# Nanobody variants against a DUF6259 domain-containing protein from Clostridium perfringens

Target sequence: LNQCYNFKRSGAIENTFDKIPYLYEKGKELGVNHMFIASWNRTGFDSFYPEYYPDMELGSAMEFRRGLEYIRENGGMSTLYINARIFDVKSDYHKALGEKMAIKTYNGENIFETYGPEKFTVNCPSDKLWREFLLDTAEFTVKAYGSDGIYLDQLASAEPMPCYN

Starting nanobody (both chains are numbered sequentially): QVQLVESGGGLVQAGGSLRLSCAASGSFIFIGNRGWYRQAPGKQREVVATSLLTGSAVYADSVKGRFTISRDNDKNTVDLQMNNLKPEDTADYYCRALILDLEEGAGFYWGQGTQVTVSS

Predicted structure:
């Protein structure tokens, strides 16, 4: 049981970073001191993964940091959403890293999934480079923004697929 | 503001070596993964090597075994040792890093590039 907030979804801004202290305090009034933050990233939910840096329309990166620090200074914890499985073909990372991490069929072809208007390759969960990339992302996120945790979506909940990499 | 400054480019004969260096300077809170990209005349920019915070490195197939990326977190640098250079390695080489900048925000930042020419 935690405070679950989306910030930017389907192109719509639902919350901005300057509201983080207010949102935290409202949940704290109900006895919930853990804030789960989704769709904080570039262009919002189901978009441009794995480019996990704060979307500029939601506020500055410094406002984001201050919001997470407020939570911690006031008896709470924060967790940031990232996706552990899908990789947007439009991401700046895709050509550099995504092709190496993507699940290949026995014919050597990528598997694609579509979420809204965005197209993704699917990464092999046992791929060592992908695991290292996830750790890299978590380390940057914690050190840059000061979150207390990282939520890895789709890691255990997605349908198993054979990897032929 | 954050600046990435490359150095070490130049003219070298095939089979030779060069070491490129990229230094981050200015007002930033944290610098994450770093890499080298290159762009040959008339071609799209391509990844050469990426150094993850974990210490792992990823290389383009065309340079694997010949190029080595390394970094120094105390100096905020990332270097590319290029050995056994070939004419097809001729390109502008660019440093890129994931940075949280105090003024510009978080994202990938690019250097202005350094030219490498490999003559036959």
């Amino acid at each position: 049981l935690n405070q679950c907030y989306n910030f930017k979804r389907s192109g719509a801004i639902e919350n901005t970073f300057d509201k983080i202290p207010y949102l935290y305090e409202k949940g704290k009034e109900l006895g919930v001191n853990h804030m789960f933050i989704a769709s904080w990233n570039r262009t919002g939910f189901d978009s441009f993964y794995p480019e996990y840096y704060p979307d500029m329309e939601l506020g500055s990166a410094m406002e984001f940091r201050r919001g997470l620090e407020y939570i911690r200074e006031n008896g709470g914890m924060s967790t940031l959403y990232i996706n552990a499985r899908i990789f947007d073909v439009k991401s700046d990372y895709h050509k550099a890293l995504g092709e190496k991490m993507a699940i290949k069929t026995y014919n050597g072809e990528n598997i694609f999934e579509t979420y809204g208007p965005e197209k993704f390759t699917v990464n092999c969960p046992s791929d060592k480079l992908w695991r290292e990339f996830l750790l890299d992302t978590a380390e940057f996120t914690v050190k840059a923004y000061g979150s207390d945790g990282i939520y890895l979506d789709q890691l255990a909940s997605a349908e198993p697929m054979p990897c032929y990499n | 503001q954050v600046q990435l400054v490359e150095s070490g480019g130049g003219l070298v004969q095939a089979g030779g070596s060069l070491r490129l260096s990229c230094a981050a300077s200015g007002s930033f809170i944290f610098i994450g993964n770093r890499g080298w990209y290159r762009q040959a005349p008339g071609k799209q920019r391509e990844v050469v090597a990426t150094s993850l915070l974990t210490g792992s490195a990823v290389y383009a197939d065309s340079v694997k075994g010949r190029f080595t990326i390394s970094r120094d977190n105390d100096k905020n640098t990332v270097d590319l040792q290029m050995n056994n250079l070939k004419p097809e390695d001729t390109a502008d080489y660019y440093c890129r890093a994931l940075i949280l900048d105090l003024e510009e925000g978080a994202g990938f930042y690019w250097g202005q590039g350094t030219q490498v020419t490999v003559s036959s």

All structures and effects on binding described here are computed estimates, presumably reasonable but never measured.

## 1. Leu53 to Pro

In the starting design, the first incumbent, CDR2 residue Leu53 lay against the target's Asp136, Glu139 and Phe140, and its backbone hydrogen-bonded to Asp136. When Leu53 was mutated to Pro, computed binding went down sharply.

The variant could not be placed reliably on the target. Proline lacks an amide hydrogen and restricts the backbone, so it may have disrupted the bond to Asp136.

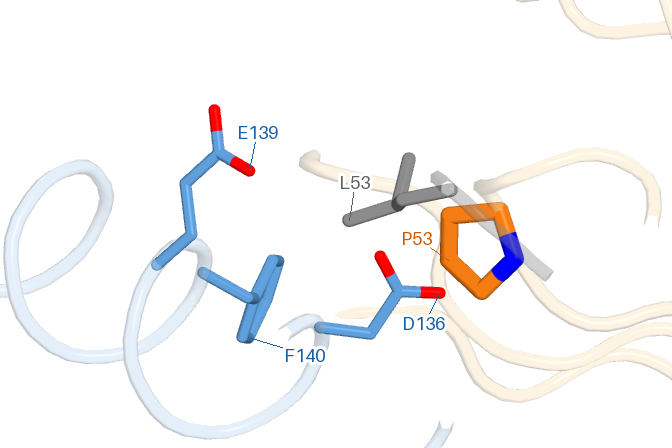
Leu53 to Pro beside the target's Asp136, Glu139 and Phe140, with the old side chain in gray, the new one in orange and target residues in blue. Here and below, any dashes link polar atoms that lie close in one sampled model; the text goes by what most predictions agree on, which may be fewer bonds.

## 2. Ile29 to Val, Tyr59 to Arg and Ile99 to Phe

Ile29 in CDR1 rested on the target's Met62 and Arg65, the backbone of Tyr59 in CDR2 hydrogen-bonded to its Lys100, and Ile99 in CDR3 grazed its Phe140. Mutating all three sent computed binding down.

No dependable complex emerged. Arg59 might have been repelled by the target's Lys100, but the mutations could not be judged separately.

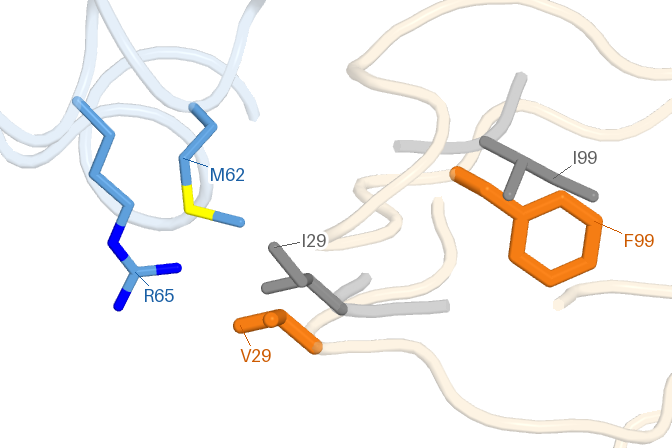
Ile29 to Val and Ile99 to Phe, with the target's Met62 and Arg65.

## 3. Gly32 to Phe and Asn33 to Arg

Within CDR1, Gly32 only brushed the target's Phe140, while Asn33 hydrogen-bonded to its Tyr93 and Asp136. Computed binding went up with this pair, and the variant became the incumbent.

Phe32 settled against the target's Phe140 and Lys143. Arg33 lay along Phe133, formed a salt bridge with Asp136 and hydrogen-bonded to Thr137. The nanobody shifted, bringing its Val47 and Thr50 onto the target's Tyr93 and taking Ile29 away from Met62 and Arg65. Both the added aromatic surface and the charge pairing plausibly helped.

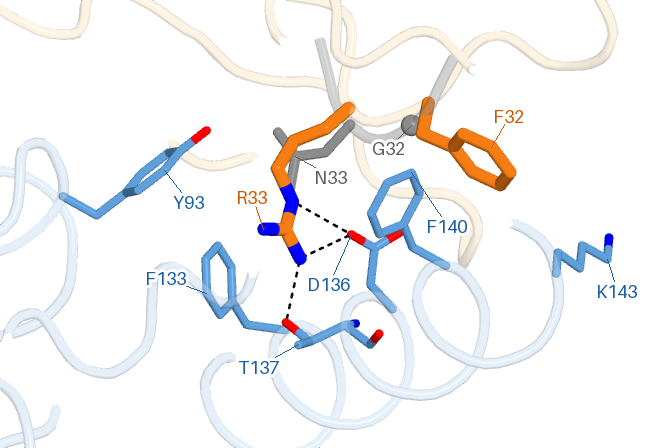
Gly32 to Phe and Asn33 to Arg, with the target's Tyr93, Phe133, Asp136, Thr137, Phe140 and Lys143.

## 4. Arg33 to Lys and Phe108 to Lys

The incumbent's Arg33 engaged the target's Phe133, Asp136 and Thr137, and Phe108 in CDR3 leaned on the target's Tyr53. With lysine at both positions, computed binding went down steeply.

The orientation of the nanobody became uncertain. Lysine keeps arginine's charge but lacks its flat, multiply bonding guanidinium group, and it cannot replace an aromatic ring. Either loss could have mattered.

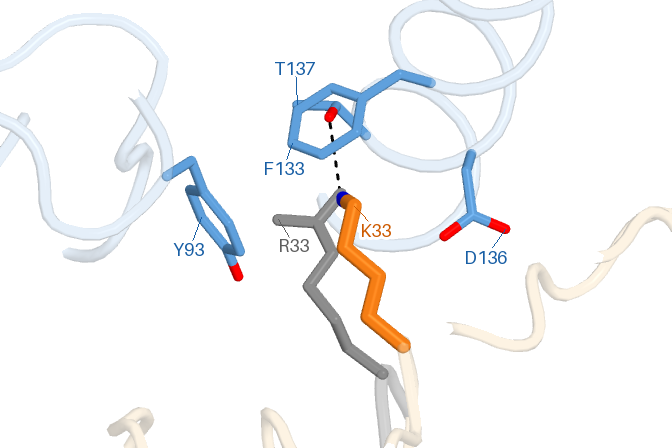
Arg33 to Lys, with the target's Tyr93, Phe133, Asp136 and Thr137.

## 5. Arg33 to Glu, Leu52 to Asn and Leu100 to Asp

Besides Arg33, the partner of the target's Asp136, this variant altered two leucines. Leu52 in CDR2 sat against the target's Glu132, Phe133 and Asp136, and Leu100 in CDR3 against its Arg65 and Ala144. Computed binding went far down.

No credible binding mode was found. Glu33 would have faced a like charge in Asp136, and both leucines had given way to polar residues, so several causes were possible.

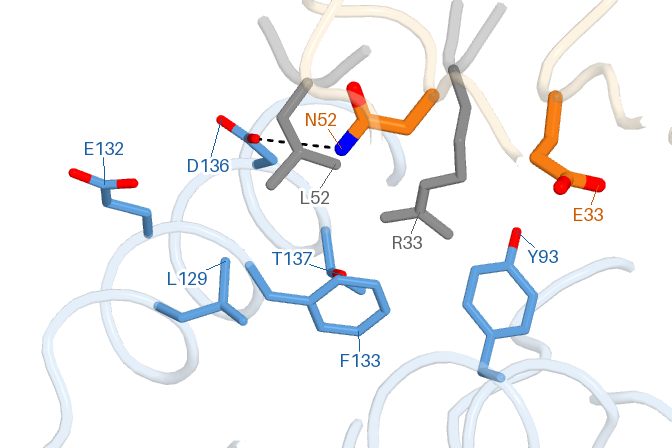
Arg33 to Glu and Leu52 to Asn, with the target's Tyr93, Leu129, Glu132, Phe133, Asp136 and Thr137.

## 6. Arg33 to Pro, Leu98 to Arg and Leu102 to Val

Arg33 held the salt bridge to the target's Asp136. In CDR3, Leu98 covered the target's Phe140 and Leu102 skimmed its Met62. The three mutations together drove computed binding down by a wide margin.

The complex was too uncertain to interpret. Proline could not have made the salt bridge, and Arg98 probably brought a charge to a nonpolar contact.

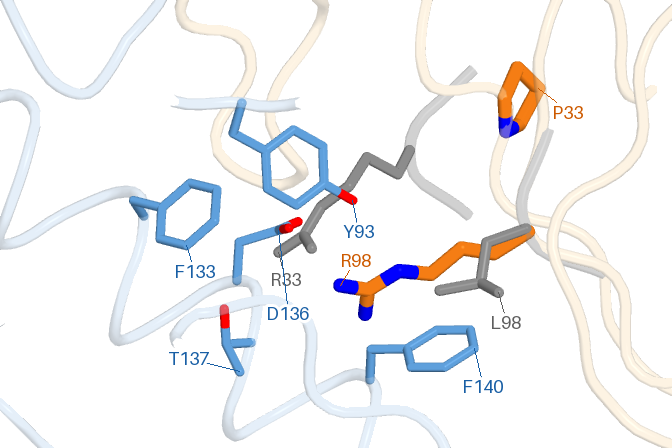
Arg33 to Pro and Leu98 to Arg, with the target's Tyr93, Phe133, Asp136, Thr137 and Phe140.

## 7. Arg33 to Phe, Leu53 to Ala and Asp101 to Tyr

Arg33 and Leu53 both bonded to the target's Asp136, Leu53 also touched Glu139, and Asp101 in CDR3 just reached the target's Met62. For this variant, computed binding went down.

Neither Phe33 nor Tyr101 found a stable partner, while Ala53 kept only the backbone hydrogen bond. The nanobody moved, and its Arg34 took over the salt bridge to Asp136. That substitution suggested that this aspartate favored a cationic neighbor.

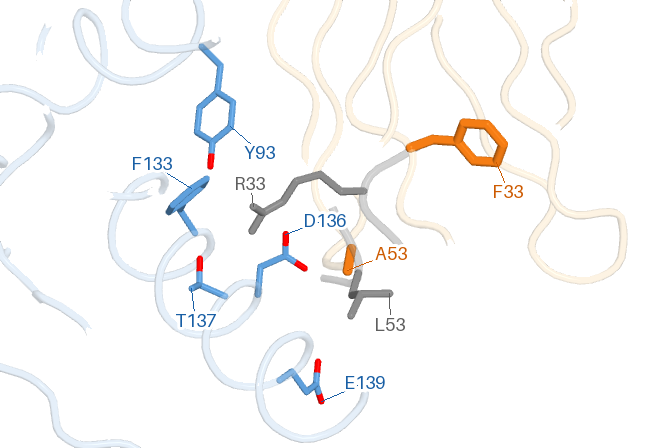
Arg33 to Phe and Leu53 to Ala, with the target's Tyr93, Phe133, Asp136, Thr137 and Glu139.

## 8. Ile31 to Arg

Ile31 in CDR1 had no consistent contact with the target. On its mutation to Arg, computed binding went up markedly, making this variant the new incumbent.

The only direct interaction noted for Arg31 was its nearness to the target's Lys143, a like charge, which did not explain the gain. However, Phe32 moved from Lys143 to Glu139, and Arg33 added a backbone hydrogen bond and closer contact with Asp136. The arginine may have helped seat CDR1 against this acidic stretch of helix.

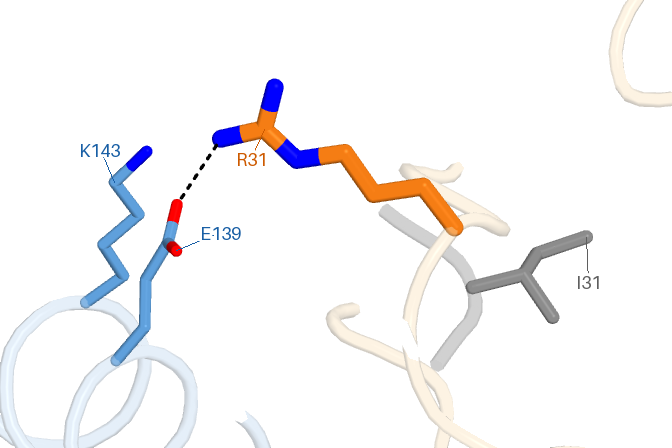
Ile31 to Arg, with the old binder laid onto the new pose, beside the target's Glu139 and Lys143.

## 9. Val58 to Ala

Val58 in CDR2 nestled against the target's Ala96 and Leu97. Shortening it to alanine brought computed binding down.

Ala58 reached Leu97 but no longer Ala96. Although the nanobody's Leu52 picked up the target's Leu129, a methyl group was probably too small to cover this hydrophobic patch.

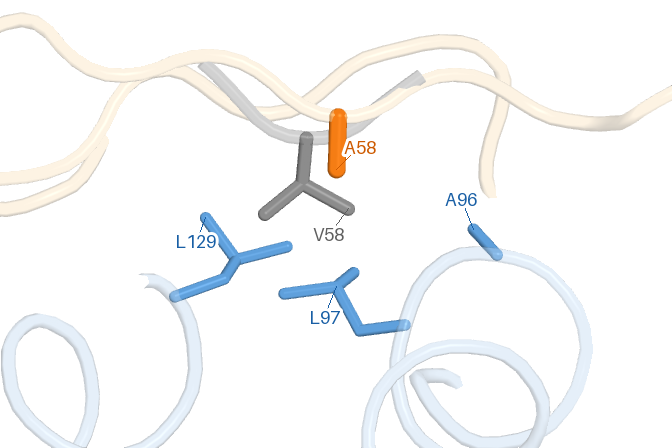
Val58 to Ala, with the target's Ala96, Leu97 and Leu129.

## 10. Ala57 to Thr, Val58 to Ile and Ala106 to Val

Ala57 in CDR2 lightly touched the target's Leu129, Val58 met its Ala96 and Leu97, and Ala106 in CDR3 met its Phe140 and Ala144. Computed binding went up, and all three mutations passed into the incumbent.

Ile58 spread across the target's Tyr93, Ala96, Leu97 and Leu129, whereas Thr57 stayed marginal and Val106 retained only Ala144. Arg33 also gained contact with Tyr93. Better filling of the patch at position 58 would agree with the alanine result, although the isoleucine was not tested alone.

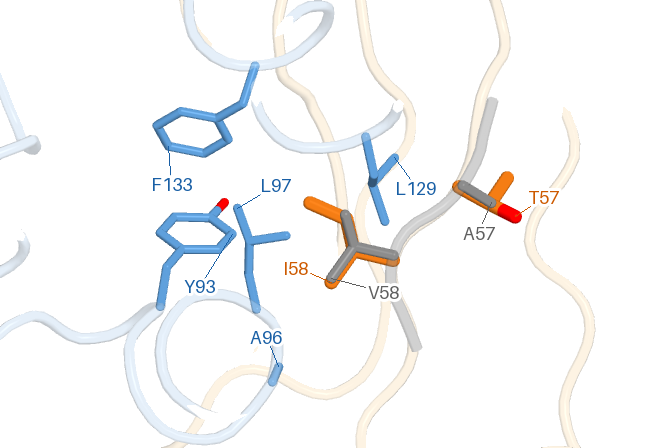
Val58 to Ile and Ala57 to Thr, with the target's Tyr93, Ala96, Leu97, Leu129 and Phe133.

## 11. Leu102 to Thr

In the incumbent, Leu102 of CDR3 lay against the target's Arg65. Threonine in its place left computed binding essentially unchanged, and the leucine was kept.

Thr102 made the same contact, which apparently did not require a large hydrophobic side chain.

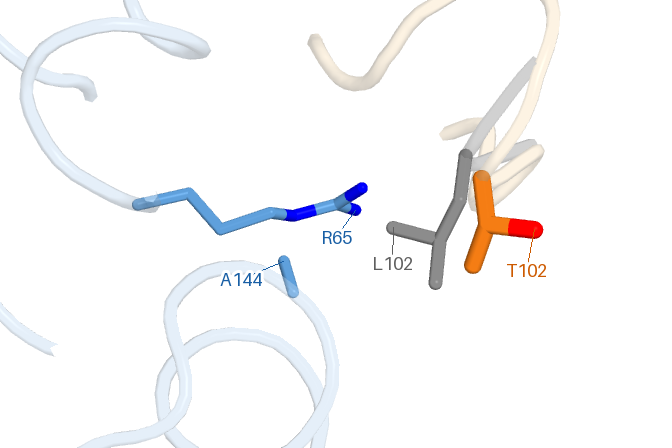
Leu102 to Thr, with the target's Arg65 and Ala144.

## 12. Leu52 to Asp and Tyr59 to Leu

Leu52 was lodged among the target's Glu132, Phe133 and Asp136, and Tyr59 bonded through its backbone to the target's Lys100. Computed binding went down heavily when both were replaced.

The variant had no well-defined position on the target. Asp52 would have put a carboxylate between acidic residues and removed nonpolar cover from Phe133, a likely penalty, though Leu59 may have contributed.

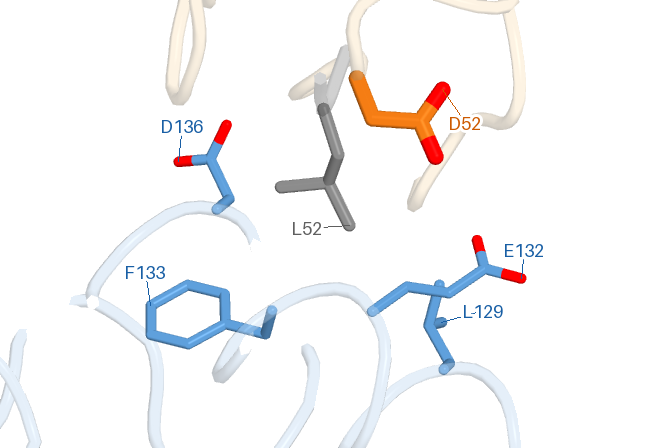
Leu52 to Asp, with the variant laid onto the earlier design's pose, beside the target's Leu129, Glu132, Phe133 and Asp136.

## 13. Ser56 to Arg and Leu98 to Ile

Ser56 in CDR2 hydrogen-bonded to the target's Glu132, and Leu98 rested on its Phe140. This pair of mutations took computed binding a long way down.

Arg56 formed a salt bridge with Glu132 and touched Leu129, while Ile98 traded Phe140 for the target's Tyr53. In CDR1, Phe32 lost contact with the target's Glu139, and Arg31 lost the salt bridge that it had by then formed with that residue. The new charge pair apparently could not offset these disturbances.

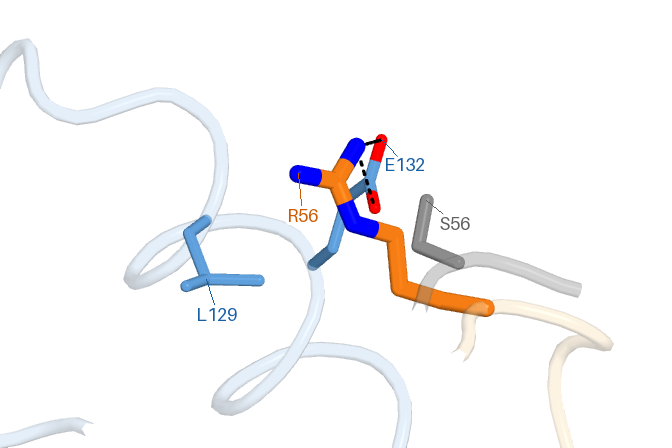
Ser56 to Arg, with the target's Leu129 and Glu132.

## 14. Ser56 to Gln, Leu98 to Ile and Leu102 to Arg

The original residues contacted the target's Glu132, Phe140 and Arg65, respectively. Computed binding went down greatly for this combination.

Gln56 touched Glu132 without a hydrogen bond, Ile98 met the target's Tyr53 and Phe140, and Arg102 left Arg65 for a glancing contact with Met62. Arg31 and Phe32 again lost Glu139. As in the preceding variant, either a longer residue 56 or the β-branched Ile98 might have displaced CDR1.

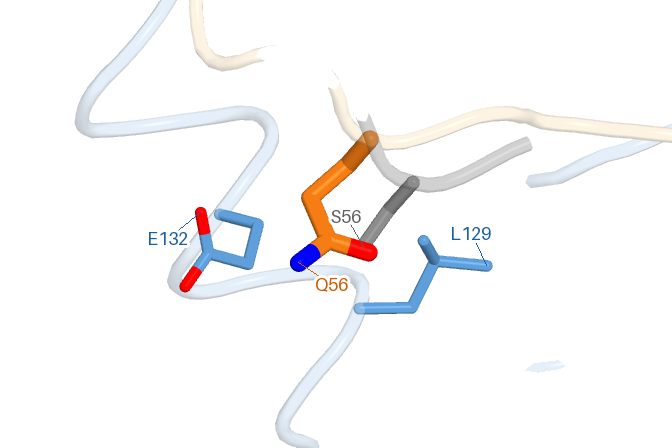
Ser56 to Gln, with the target's Leu129 and Glu132.

## 15. Ile99 to Val and Leu102 to Arg

In CDR3, Ile99 lay at the fringe of the target's Phe140 and Leu102 adjoined its Arg65. With these mutations, computed binding went down substantially.

Val99 made no lasting contact, Arg102 only grazed Met62, and the salt bridge from Arg31 to the target's Glu139 disappeared. Since neutral threonine had been tolerated at position 102, repulsion from Arg65 was a plausible cause, but an effect of Val99 could not be excluded.

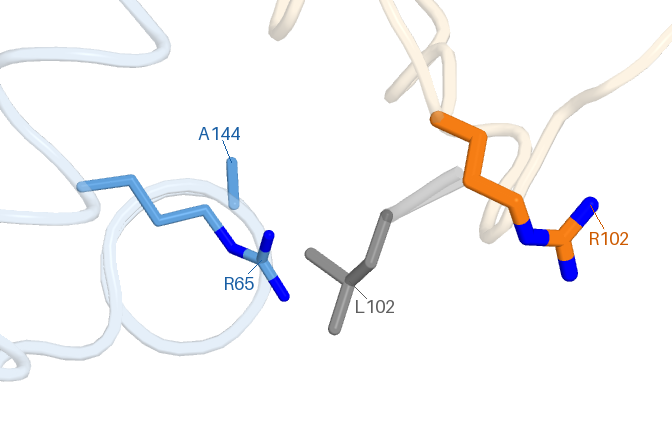
Leu102 to Arg, with the target's Arg65 and Ala144.

## 16. Arg96 to Phe

Arg96, at the base of CDR3, formed a salt bridge with the target's Asp92. Mutation to Phe sent computed binding sharply down.

Phe96 scarcely reached the target's Tyr93. The nanobody's Thr50 lost its hydrogen bond to Tyr93, and Leu102 lost Arg65. Framework residue Arg45 moved against the target's Asp92 but also near its like-charged Arg42. This single mutation suggested that the salt bridge helped anchor the nanobody.

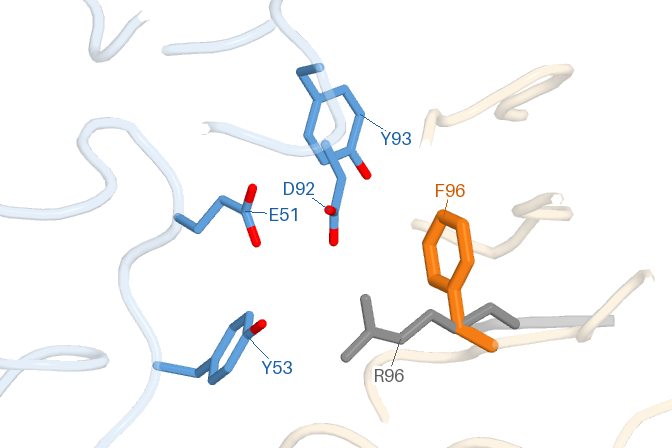
Arg96 to Phe, with the target's Glu51, Tyr53, Asp92 and Tyr93.

## 17. Arg31 to Ile and Gly107 to Ala

Arg31 paired with the target's Glu139, close to Lys143, and Gly107 in CDR3 made slight contact with its Phe140. Computed binding went far down in this variant.

Neither new residue held a contact. Phe32 slid from Glu139 toward Lys143 and Ala144, and Arg33 lost its backbone bond to Asp136. This largely undid the changes seen when Arg31 was introduced, supporting a role in positioning CDR1, although Ala107 may have shared the blame.

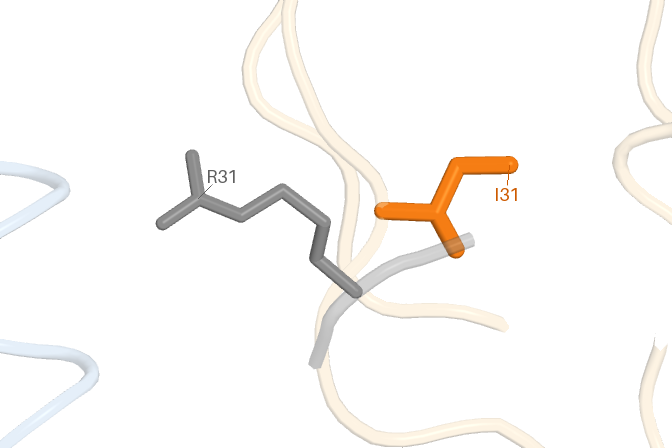
Arg31 to Ile, with the old binder laid onto the new pose and no target residue close enough to be drawn.

## The final design and what the predictions favored

The best design was variant 10, which carried Ile31 to Arg, Gly32 to Phe, Asn33 to Arg, Ala57 to Thr, Val58 to Ile and Ala106 to Val. Its computed binding was far above that of the starting nanobody, and its interface was predicted with confidence.

Final sequence: QVQLVESGGGLVQAGGSLRLSCAASGSFIFRFRRGWYRQAPGKQREVVATSLLTGSTIYADSVKGRFTISRDNDKNTVDLQMNNLKPEDTADYYCRALILDLEEGVGFYWGQGTQVTVSS

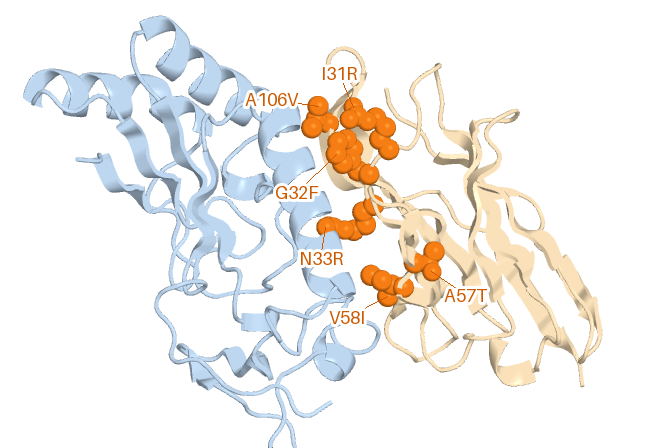
The whole final complex, with the target in pale blue, the binder in pale orange and side chains that differ from the start as orange spheres.

The predictions favored a binder that met the target's acidic residues with well-placed arginines: Arg31 at Glu139, Arg33 at Asp136 and Arg96 at Asp92. The evidence was clearest for positions 31 and 96, which were each mutated alone, and every variant that replaced Arg33 lowered computed binding. At the target's Glu132, the small hydrogen-bonding Ser56 was retained.

Around these charges, the predictions favored hydrophobic side chains: Phe32 and Leu98 on the target's Phe140, Leu52 on its Phe133, and a branched aliphatic residue such as Ile58 on its Tyr93, Ala96, Leu97 and Leu129. Position 102 accepted either leucine or threonine.

The clearest changes to avoid were proline at position 53, whose backbone bonded to the target's Asp136, alanine at 58 and the loss of Arg96. Judging only from combined mutations, the predictions also disfavored polar residues at 52, longer side chains at 56, replacements for Leu98, arginine at 102 and anything that drew CDR1 away from the target's Glu139.